Target, a type II toxin-antitoxin system HicA family toxin from Gammaproteobacteria: MNAKLDIQKTIEQLQQRKTNLCCEEVKSLLQSLGFEVRDGNRGGHKIFVHRGLPSFLSSSFNCGHGKNPEIKPAYIGKIIQVLKQYHDELEAYLEKTS

Starting nanobody, numbered sequentially along the chain: QVQLQESGGGLVQPGGSLRLSCAASGDDFEDYNVGWYRQAPGHQRELVAVKNVVDIARYTESVKGRFTISRDNARKMVYLQMNSLKPEDTAVYYCNALDLFMGDDDGPYDNYWGQGTQVTVSS

A model of the two together, with the target as the first chain:
């Protein structure tokens, strides 16, 4: 119920597990914050968007090949920066929709 | 690889309207953020409008409510509807496509640009 705490917990999970996160885990974490994740046309590529963040347009990550592959740490770092950069808008969104 | 070609520019009176078109060729158009930028003489190229693949659009403040960006993935087209045109809108307008995916390293995203189409709003 506390949007600020939910965002902070997600950032902490990403930071703690940076080298051990699989594609479906990252997708689930993003979806829990209201992001939509879609497949790109190129294999392994994922695009994520958020309809409730006025300033955010889109970003991406790559899943490797195979079933539920691990994500390269550089992409986890990129995702963390999105969550930090748009934190206030995301918090406002989550409070409105709870 | 994407190639872009703009059309629809021209001379128009203040308060008039124009519709710019951008034809894209190449693969994976559906995965790109698309946009329009403009450059007036002596100025840097500035953002006008951008649109992602799920219809989220952003506009620079000076064009909000007057300009509308749209895309048609089936026809590989990007459009800019410009209404209530002002002399300050005079510029070369460029279509843009941004590939959001990096190669095997953290290099910059690839930007693709058209050659531009001139819009002149004269009193």
């Amino acid at each position: 119920m506390n949007a600020k705490l939910d965002i902070q917990k997600t950032i902490e999970q990403l930071q703690q597990r940076k080298t051990n996160l699989c594609c479906e885990e990252v997708k689930s974490l993003l979806q829990s914050l209201g992001f939509e994740v879609r497949d790109g046309n190129r294999g392994g590529h994922k695009i994520f968007v958020h309809r409730g963040l006025p300033s955010f347009l889109s970003s991406s990550f790559n899943c490797g090949h195979g079933k539920n592959p691990e994500i390269k740490p550089a992409y986890i770092g990129k995702i963390i920066q999105v969550l930090k950069q748009y934190h206030d808008e995301l918090e406002a969104y989550l409070e409105k929709t709870s | 690889q994407v190639q872009l070609q703009e059309s629809g520019g021209g001379l128009v009176q203040p308060g008039g309207s124009l519709r710019l078109s951008c034809a894209a060729s190449g693969d994976d158009f559906e995965d790109y953020n698309v946009g329009w930028y403009r450059q007036a003489p002596g100025h840097q190229r500035e953002l006008v409008a951008v649109k992602n693949v799920v219809d989220i659009a952003r506009y620079t403040e000076s064009v909000k409510g007057r300009f509308t960006i749209s895309r048609d993935n089936a026809r590989k087209m990007v459009y800019l509807q410009m209404n209530s045109l002002k002399p300050e809108d005079t510029a070369v307008y460029y279509c843009n496509a941004l590939d959001l995916f990096m190669g095997d390293d953290d290099g910059p995203y690839d930007n693709y640009w058209g050659q531009g189409t001139q819009v002149t709003v004269s009193s």

All structures and binding effects here are model predictions, and experiments could show something different.

## Candidate 1

In the binder, Y32 (CDR1) grazes target R42, and F101 (CDR3) packs against target R42, H45 and I47. Evaluate Y32->L/F101->H: better binder, worse binder, or equivalent?

Prediction: Equivalent, so the starting design remains the incumbent. L32 makes no lasting contact. H101 loses I47 but keeps R42 and H45 and hydrogen-bonds to R42, perhaps an even trade.

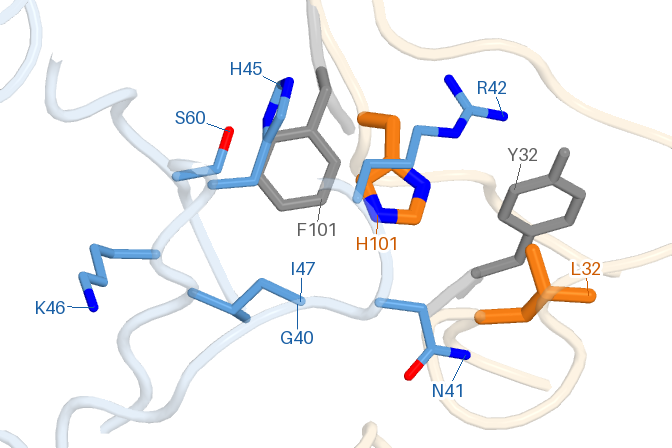
Y32->L/F101->H near target R42, H45 and I47, with old side chains gray, new ones orange and target residues blue. In every panel, a dashed line is a polar contact in that particular model; the description keeps to bonds found in a majority of the models.

## Candidate 2

Binder E30 (CDR1) hydrogen-bonds to target N41, while V54 (CDR2) rests on target V49 and R51. Is E30->Y/V54->Q predicted to improve on the incumbent?

Prediction: No, a step backward. The complex cannot be modelled reliably, so the new contacts are unknown. Losing either an acid beside a basic loop or a small hydrophobic contact could be responsible.

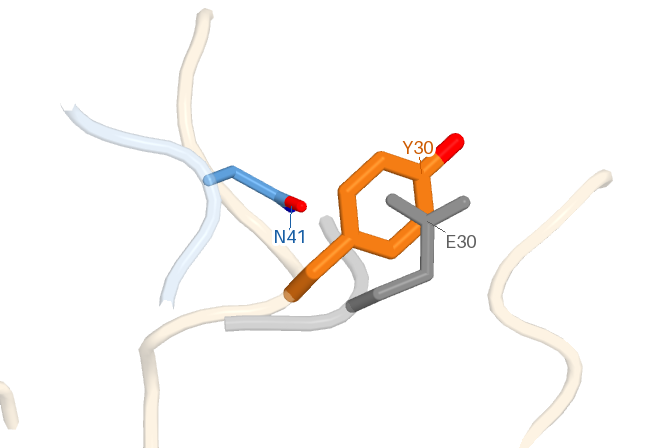
E30->Y beside target N41.

## Candidate 3

Binder D28 (CDR1) forms a salt bridge with target R42. R58 (CDR2) hydrogen-bonds to the backbone of target L53, P54 and F56, and F101 lies against target R42, H45 and I47. Which way does predicted affinity move with D28->W/R58->Y/F101->Q?

Prediction: Downward, with no dependable binding arrangement. Three interface residues change at once, so none can be singled out.

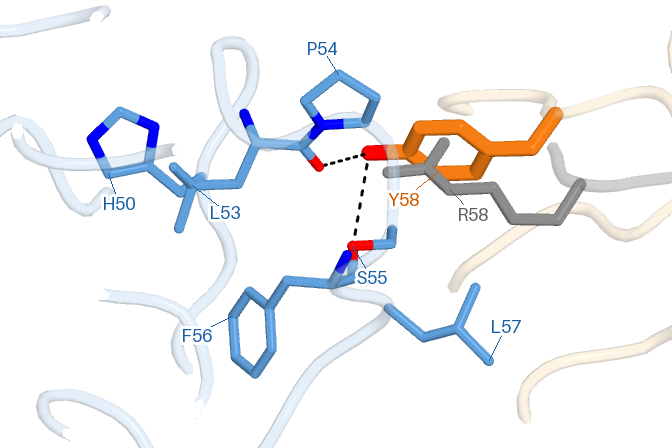
R58->Y beside target L53, P54, F56 and L57.

## Candidate 4

Binder D28 pairs with target R42, while in CDR2, V53 touches target R38 and I56 touches target R51. Is D28->R/V53->I/I56->S better, worse or equivalent?

Prediction: Worse, and the binder's placement is uncertain. Putting arginine opposite R42 could turn attraction into repulsion, though the CDR2 mutations may also contribute.

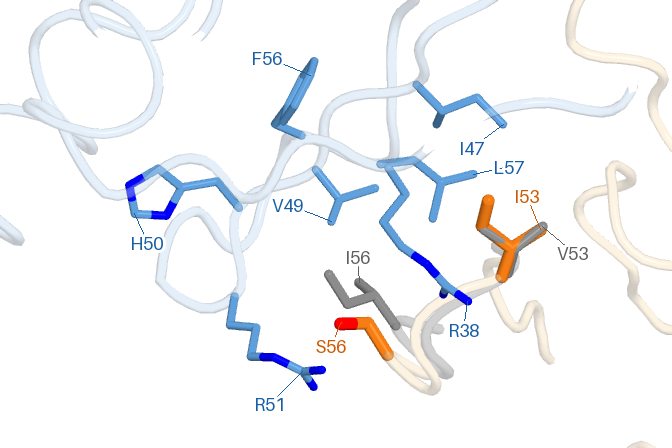
V53->I/I56->S near target R38, V49 and R51.

## Candidate 5

Binder F101 contacts target R42, H45 and I47, whereas P108 and N111, also in CDR3, have no stable contacts. Does F101->H/P108->G/N111->Q improve on the incumbent?

Prediction: No, roughly equal. H101 again retains R42 and H45, and G108 and Q111 stay clear of the target. Histidine's flat ring seems an adequate substitute for phenylalanine's.

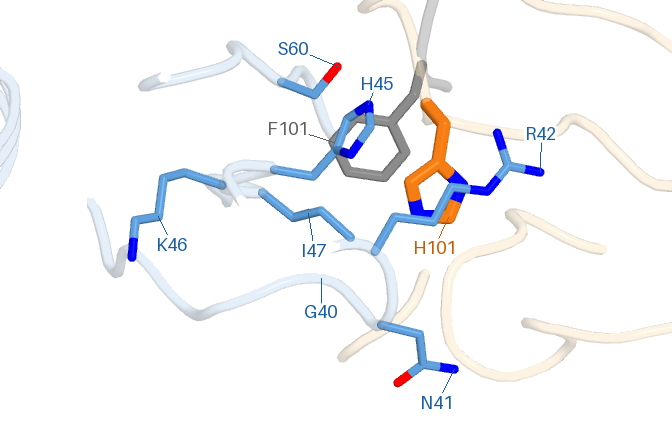
F101->H near target R42, H45 and I47.

## Candidate 6

Binder E30 bonds to target N41, R58 holds the target loop from L53 to L57, and D99 (CDR3) forms a salt bridge with target R42. Where does E30->Y/R58->A/D99->E take predicted affinity?

Prediction: Downward, without a trustworthy model of the complex. E30->Y has now appeared in two setbacks, but never alone. Alanine also removes most of the reach of position 58.

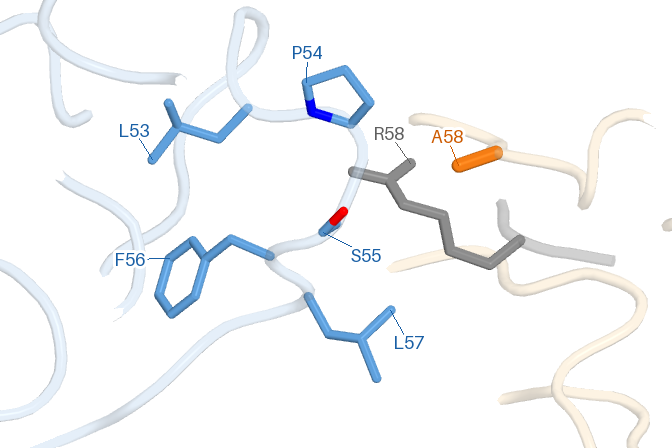
R58->A beside target L53, P54, F56 and L57.

## Candidate 7

Binder D31 (CDR1) forms a salt bridge with target R38, hydrogen-bonds to the N41 backbone and contacts G40 and I47. Binder Y109 (CDR3) brushes target S59, S60 and K78. Evaluate D31->G/Y109->F: better, worse or equivalent?

Prediction: Worse, with no convincing fit to the target. Glycine removes a well-connected side chain, which seems likelier to matter than the loss of the tyrosine hydroxyl.

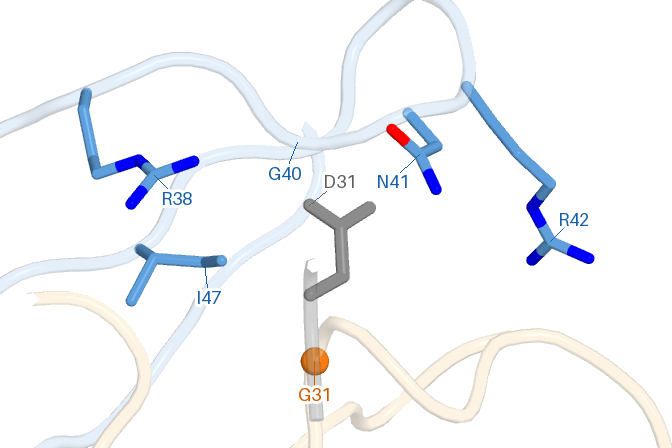
D31->G near target R38, G40, N41 and I47.

## Candidate 8

Binder D31 and V53 both meet target R38, and the backbone of L100 (CDR3) hydrogen-bonds to target S60. Is D31->L/V53->Y/L100->S expected to beat the incumbent?

Prediction: No, it falls behind, and its contacts cannot be assigned. Leucine is roughly aspartate's shape but cannot form a salt bridge. The other two mutations may share responsibility.

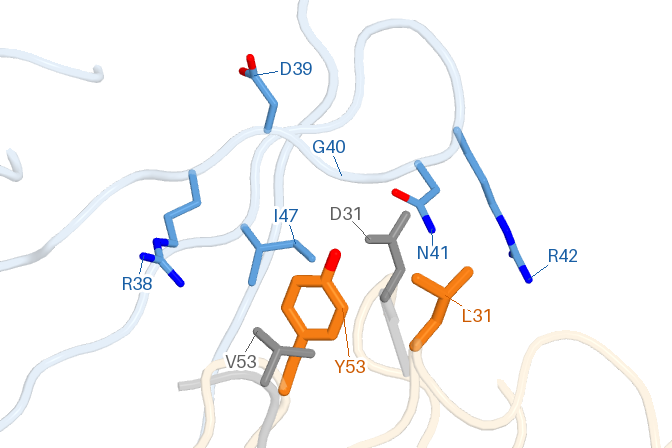
D31->L/V53->Y near target R38, N41 and I47.

## Candidate 9

Binder D31 pairs with target R38, and V50 (CDR2) sits against target L57. In which direction does D31->N/V50->T shift predicted affinity?

Prediction: Downward, again with uncertain placement. Both mutations nearly preserve shape, but one removes a charge and the other puts a hydroxyl into a hydrophobic contact. All three setbacks involving D31 are consistent with its charge mattering, although none isolates it.

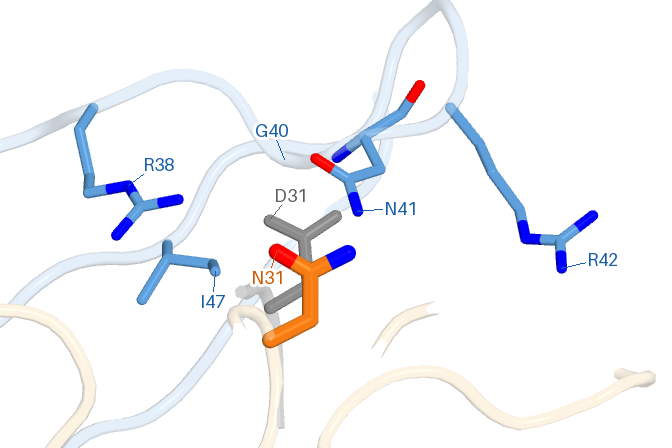
D31->N near target R38, G40 and N41.

## Candidate 10

Binder F101 packs against target R42, H45 and I47, and its neighbor M102 lightly touches target Y75 and K78. Is F101->E/M102->L a better, worse or equivalent binder?

Prediction: Equivalent. E101 keeps R42 and H45 and hydrogen-bonds to target H45, N62 and Y75. L102 rests on Y75 and K78, its backbone bonding to Y75. These additions may only compensate for the lost ring and the cost of taking a carboxylate out of water.

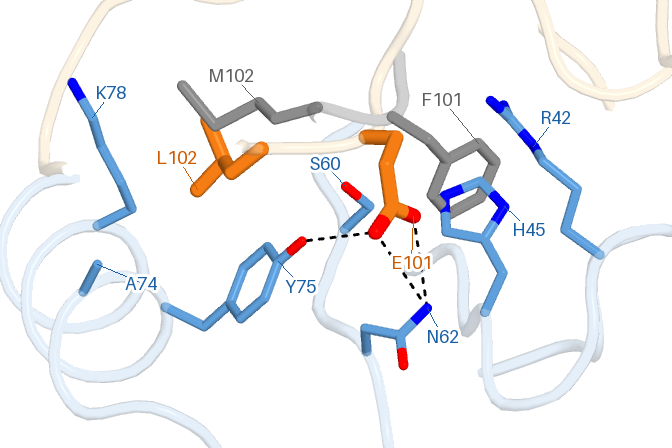
F101->E/M102->L near target R42, H45, N62, Y75 and K78.

## Candidate 11

Besides its bonds to the target backbone, binder R58 packs against target P54 and L57. Binder F101 contacts target R42, H45 and I47. Is R58->L/F101->Y an improvement?

Prediction: Yes, and it becomes the incumbent. L58 gives up the hydrogen bonds but stays on L57. Y101 keeps R42 and H45 and exchanges I47 for N62, while binder D55 gains a salt bridge with target R51. Leucine plausibly suits the hydrophobic L57, and tyrosine the polar surroundings of N62, but their contributions cannot be separated.

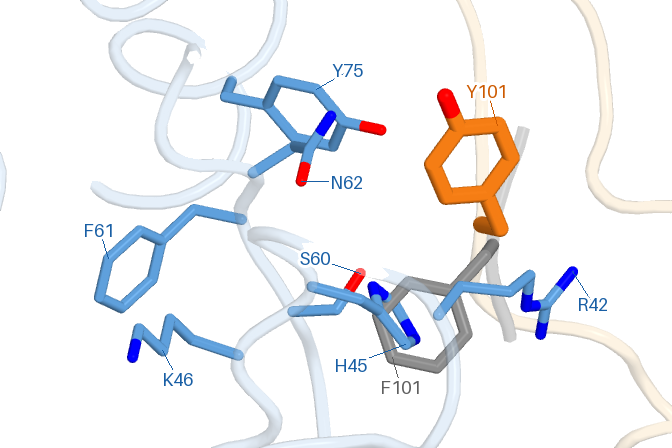
F101->Y near target R42, H45 and N62.

## Candidate 12

Binder L100 bonds through its backbone to target S60, and G103 (CDR3) skims target Y75. What happens to predicted affinity with L100->F/G103->F?

Prediction: It drops sharply, and no reliable complex emerges. Two bulky rings may crowd the interface or distort CDR3.

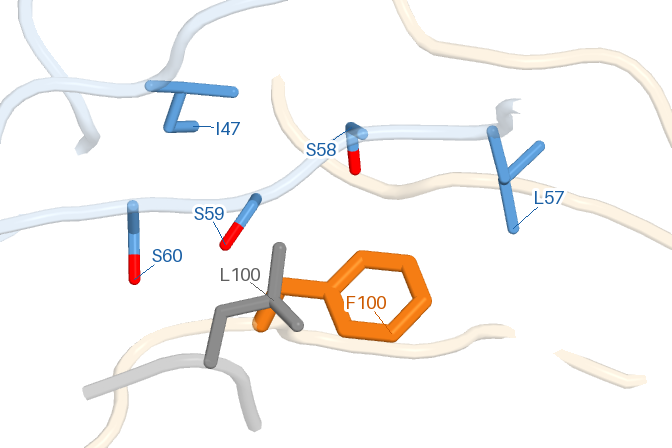
L100->F near target I47, L57, S58 and S60.

## Candidate 13

Binder Y32 has only glancing contact with target R42, and I56 leans on target R51. Evaluate Y32->R/I56->V: better, worse or equivalent?

Prediction: Worse. R32 brings a positive charge close to R42, and the shorter V56 loses hold of R51. Repulsion and lost packing could both contribute.

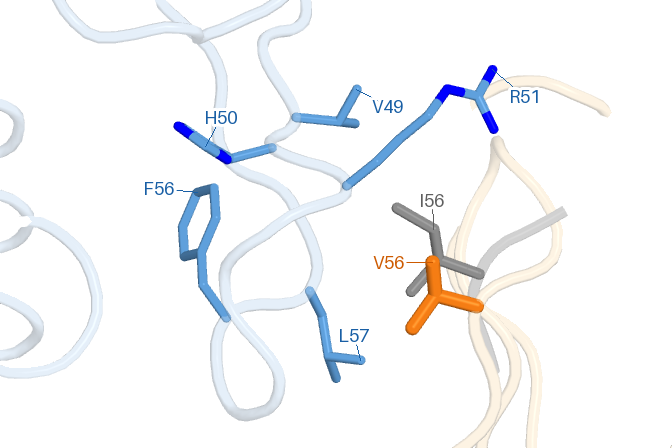
I56->V near target V49 and R51.

## Candidate 14

In the incumbent, M102 packs against target Y75 and K78, with a backbone hydrogen bond to Y75. Binder G103 just reaches Y75, and P108 has no persistent contact. Does M102->P/G103->S/P108->S improve on it?

Prediction: Yes, by a large margin, and all three mutations carry forward. P102 nestles against target S60, F61, N62 and Y75, its backbone bonding to N62. The S103 backbone bonds to Y75, while S108 stays off the target. Proline may both fill this patch and stiffen CDR3, though no candidate tests it alone.

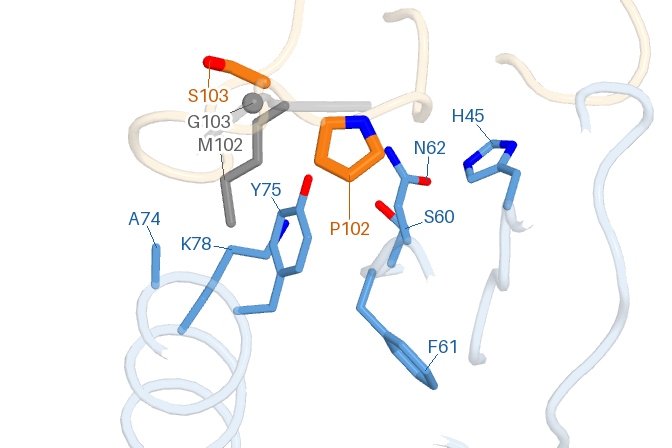
M102->P/G103->S near target S60, F61, N62 and Y75.

## Candidate 15

Binder L58 now lies against target S55 and L57, and D99 forms a salt bridge with target R42. Which way does predicted affinity go with L58->A/D99->M?

Prediction: Steeply downward. A58 no longer reaches the target, and M99 only grazes R42. The loss probably reflects the missing hydrophobic contact, the missing charge pair, or both.

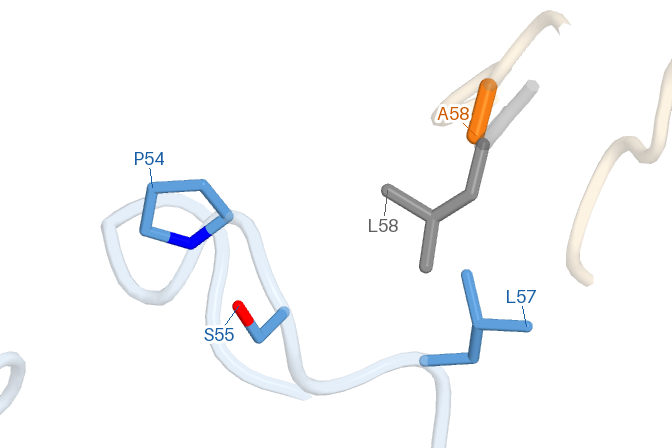
L58->A near target P54, S55 and L57.

## Candidate 16

Binder Y32 brushes target R42, D99 pairs with that arginine, and the S103 backbone bonds to target Y75. Is Y32->W/D99->W/S103->T better, worse or equivalent?

Prediction: Much worse. W99 packs against R42, but W32 and T103 make no steady contact, and binder Y101 and P102 stop packing on target N62. Both candidates that remove the charge at 99 fare very poorly, suggesting that packing cannot replace the salt bridge, though each has other mutations.

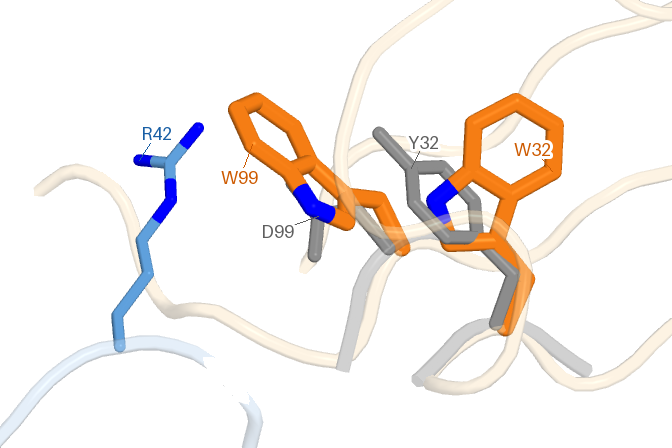
Y32->W/D99->W beside target R42.

## Candidate 17

Binder N33 (CDR1) hydrogen-bonds to target S58. D104 (CDR3) touches target K72 and hydrogen-bonds to target Y75. Is N33->I/D104->E expected to surpass the incumbent?

Prediction: Yes, and it takes over as the incumbent. I33 packs against target L57 and S58, while E104 keeps K72 but loses the bond to Y75. Binder D55 regains the salt bridge with target R51 that lapsed in candidate 14. Better hydrophobic coverage of L57 may outweigh the lost hydrogen bonds, although the glutamate could also help.

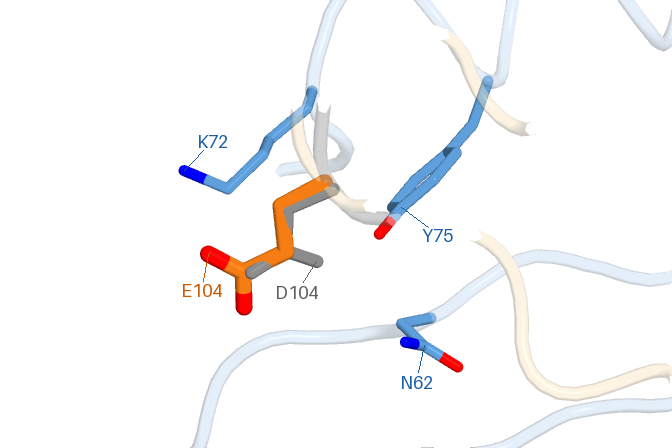
D104->E near target N62, K72 and Y75.

## Candidate 18

Binder D28 hydrogen-bonds to target N41 and forms a salt bridge with R42, while Y101 contacts target R42, H45 and N62. How does predicted affinity respond to D28->L/Y101->L?

Prediction: It falls, so the incumbent stays. L28 still touches N41 and R42 but makes neither polar interaction, and L101 loses N62. Binder D31 picks up a salt bridge with R42, apparently too little to compensate. Leucine seems a poor match for this polar region at one or both positions.

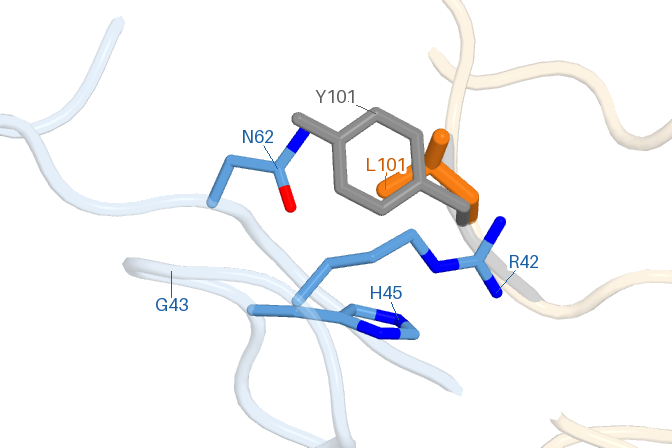
Y101->L near target R42, H45 and N62.

## What the target wants

The best design is candidate 17, which carries N33->I/R58->L/F101->Y/M102->P/G103->S/D104->E/P108->S. It is predicted to bind far better than the starting nanobody, with a confidently modelled interface.

Final sequence: QVQLQESGGGLVQPGGSLRLSCAASGDDFEDYIVGWYRQAPGHQRELVAVKNVVDIALYTESVKGRFTISRDNARKMVYLQMNSLKPEDTAVYYCNALDLYPSEDDGSYDNYWGQGTQVTVSS

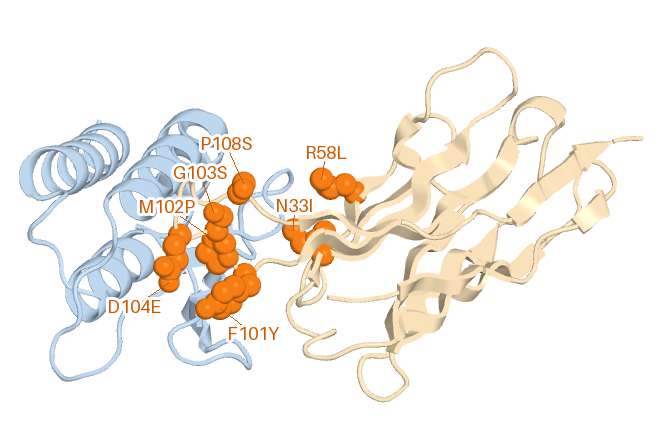
The final complex, with the target pale blue, the binder pale orange and side chains that differ from the start as orange spheres.

The predictions favor acidic side chains facing the target's arginines: binder D28 and D99 at R42, D31 at R38 and D55 at R51, with E30 hydrogen-bonding to N41. Around target L57 they favor aliphatic packing from binder I33, V50 and L58, alongside a backbone contact from N52.

In CDR3, the favored arrangement has tyrosine at 101 against target R42, H45 and N62, although histidine and glutamate appear tolerated there. Proline at 102 fits between the target's S60–N62 strand and helical Y75, with a small serine following at 103. The binder's L100 backbone and Y109 add hydrogen bonds to that strand.

The predictions argue against removing the acids at 28, 30, 31 and 99, adding positive charge near target R42, trimming 58 to alanine, or placing large rings at both 100 and 103. Since every candidate combines mutations, these preferences for individual positions remain inferences.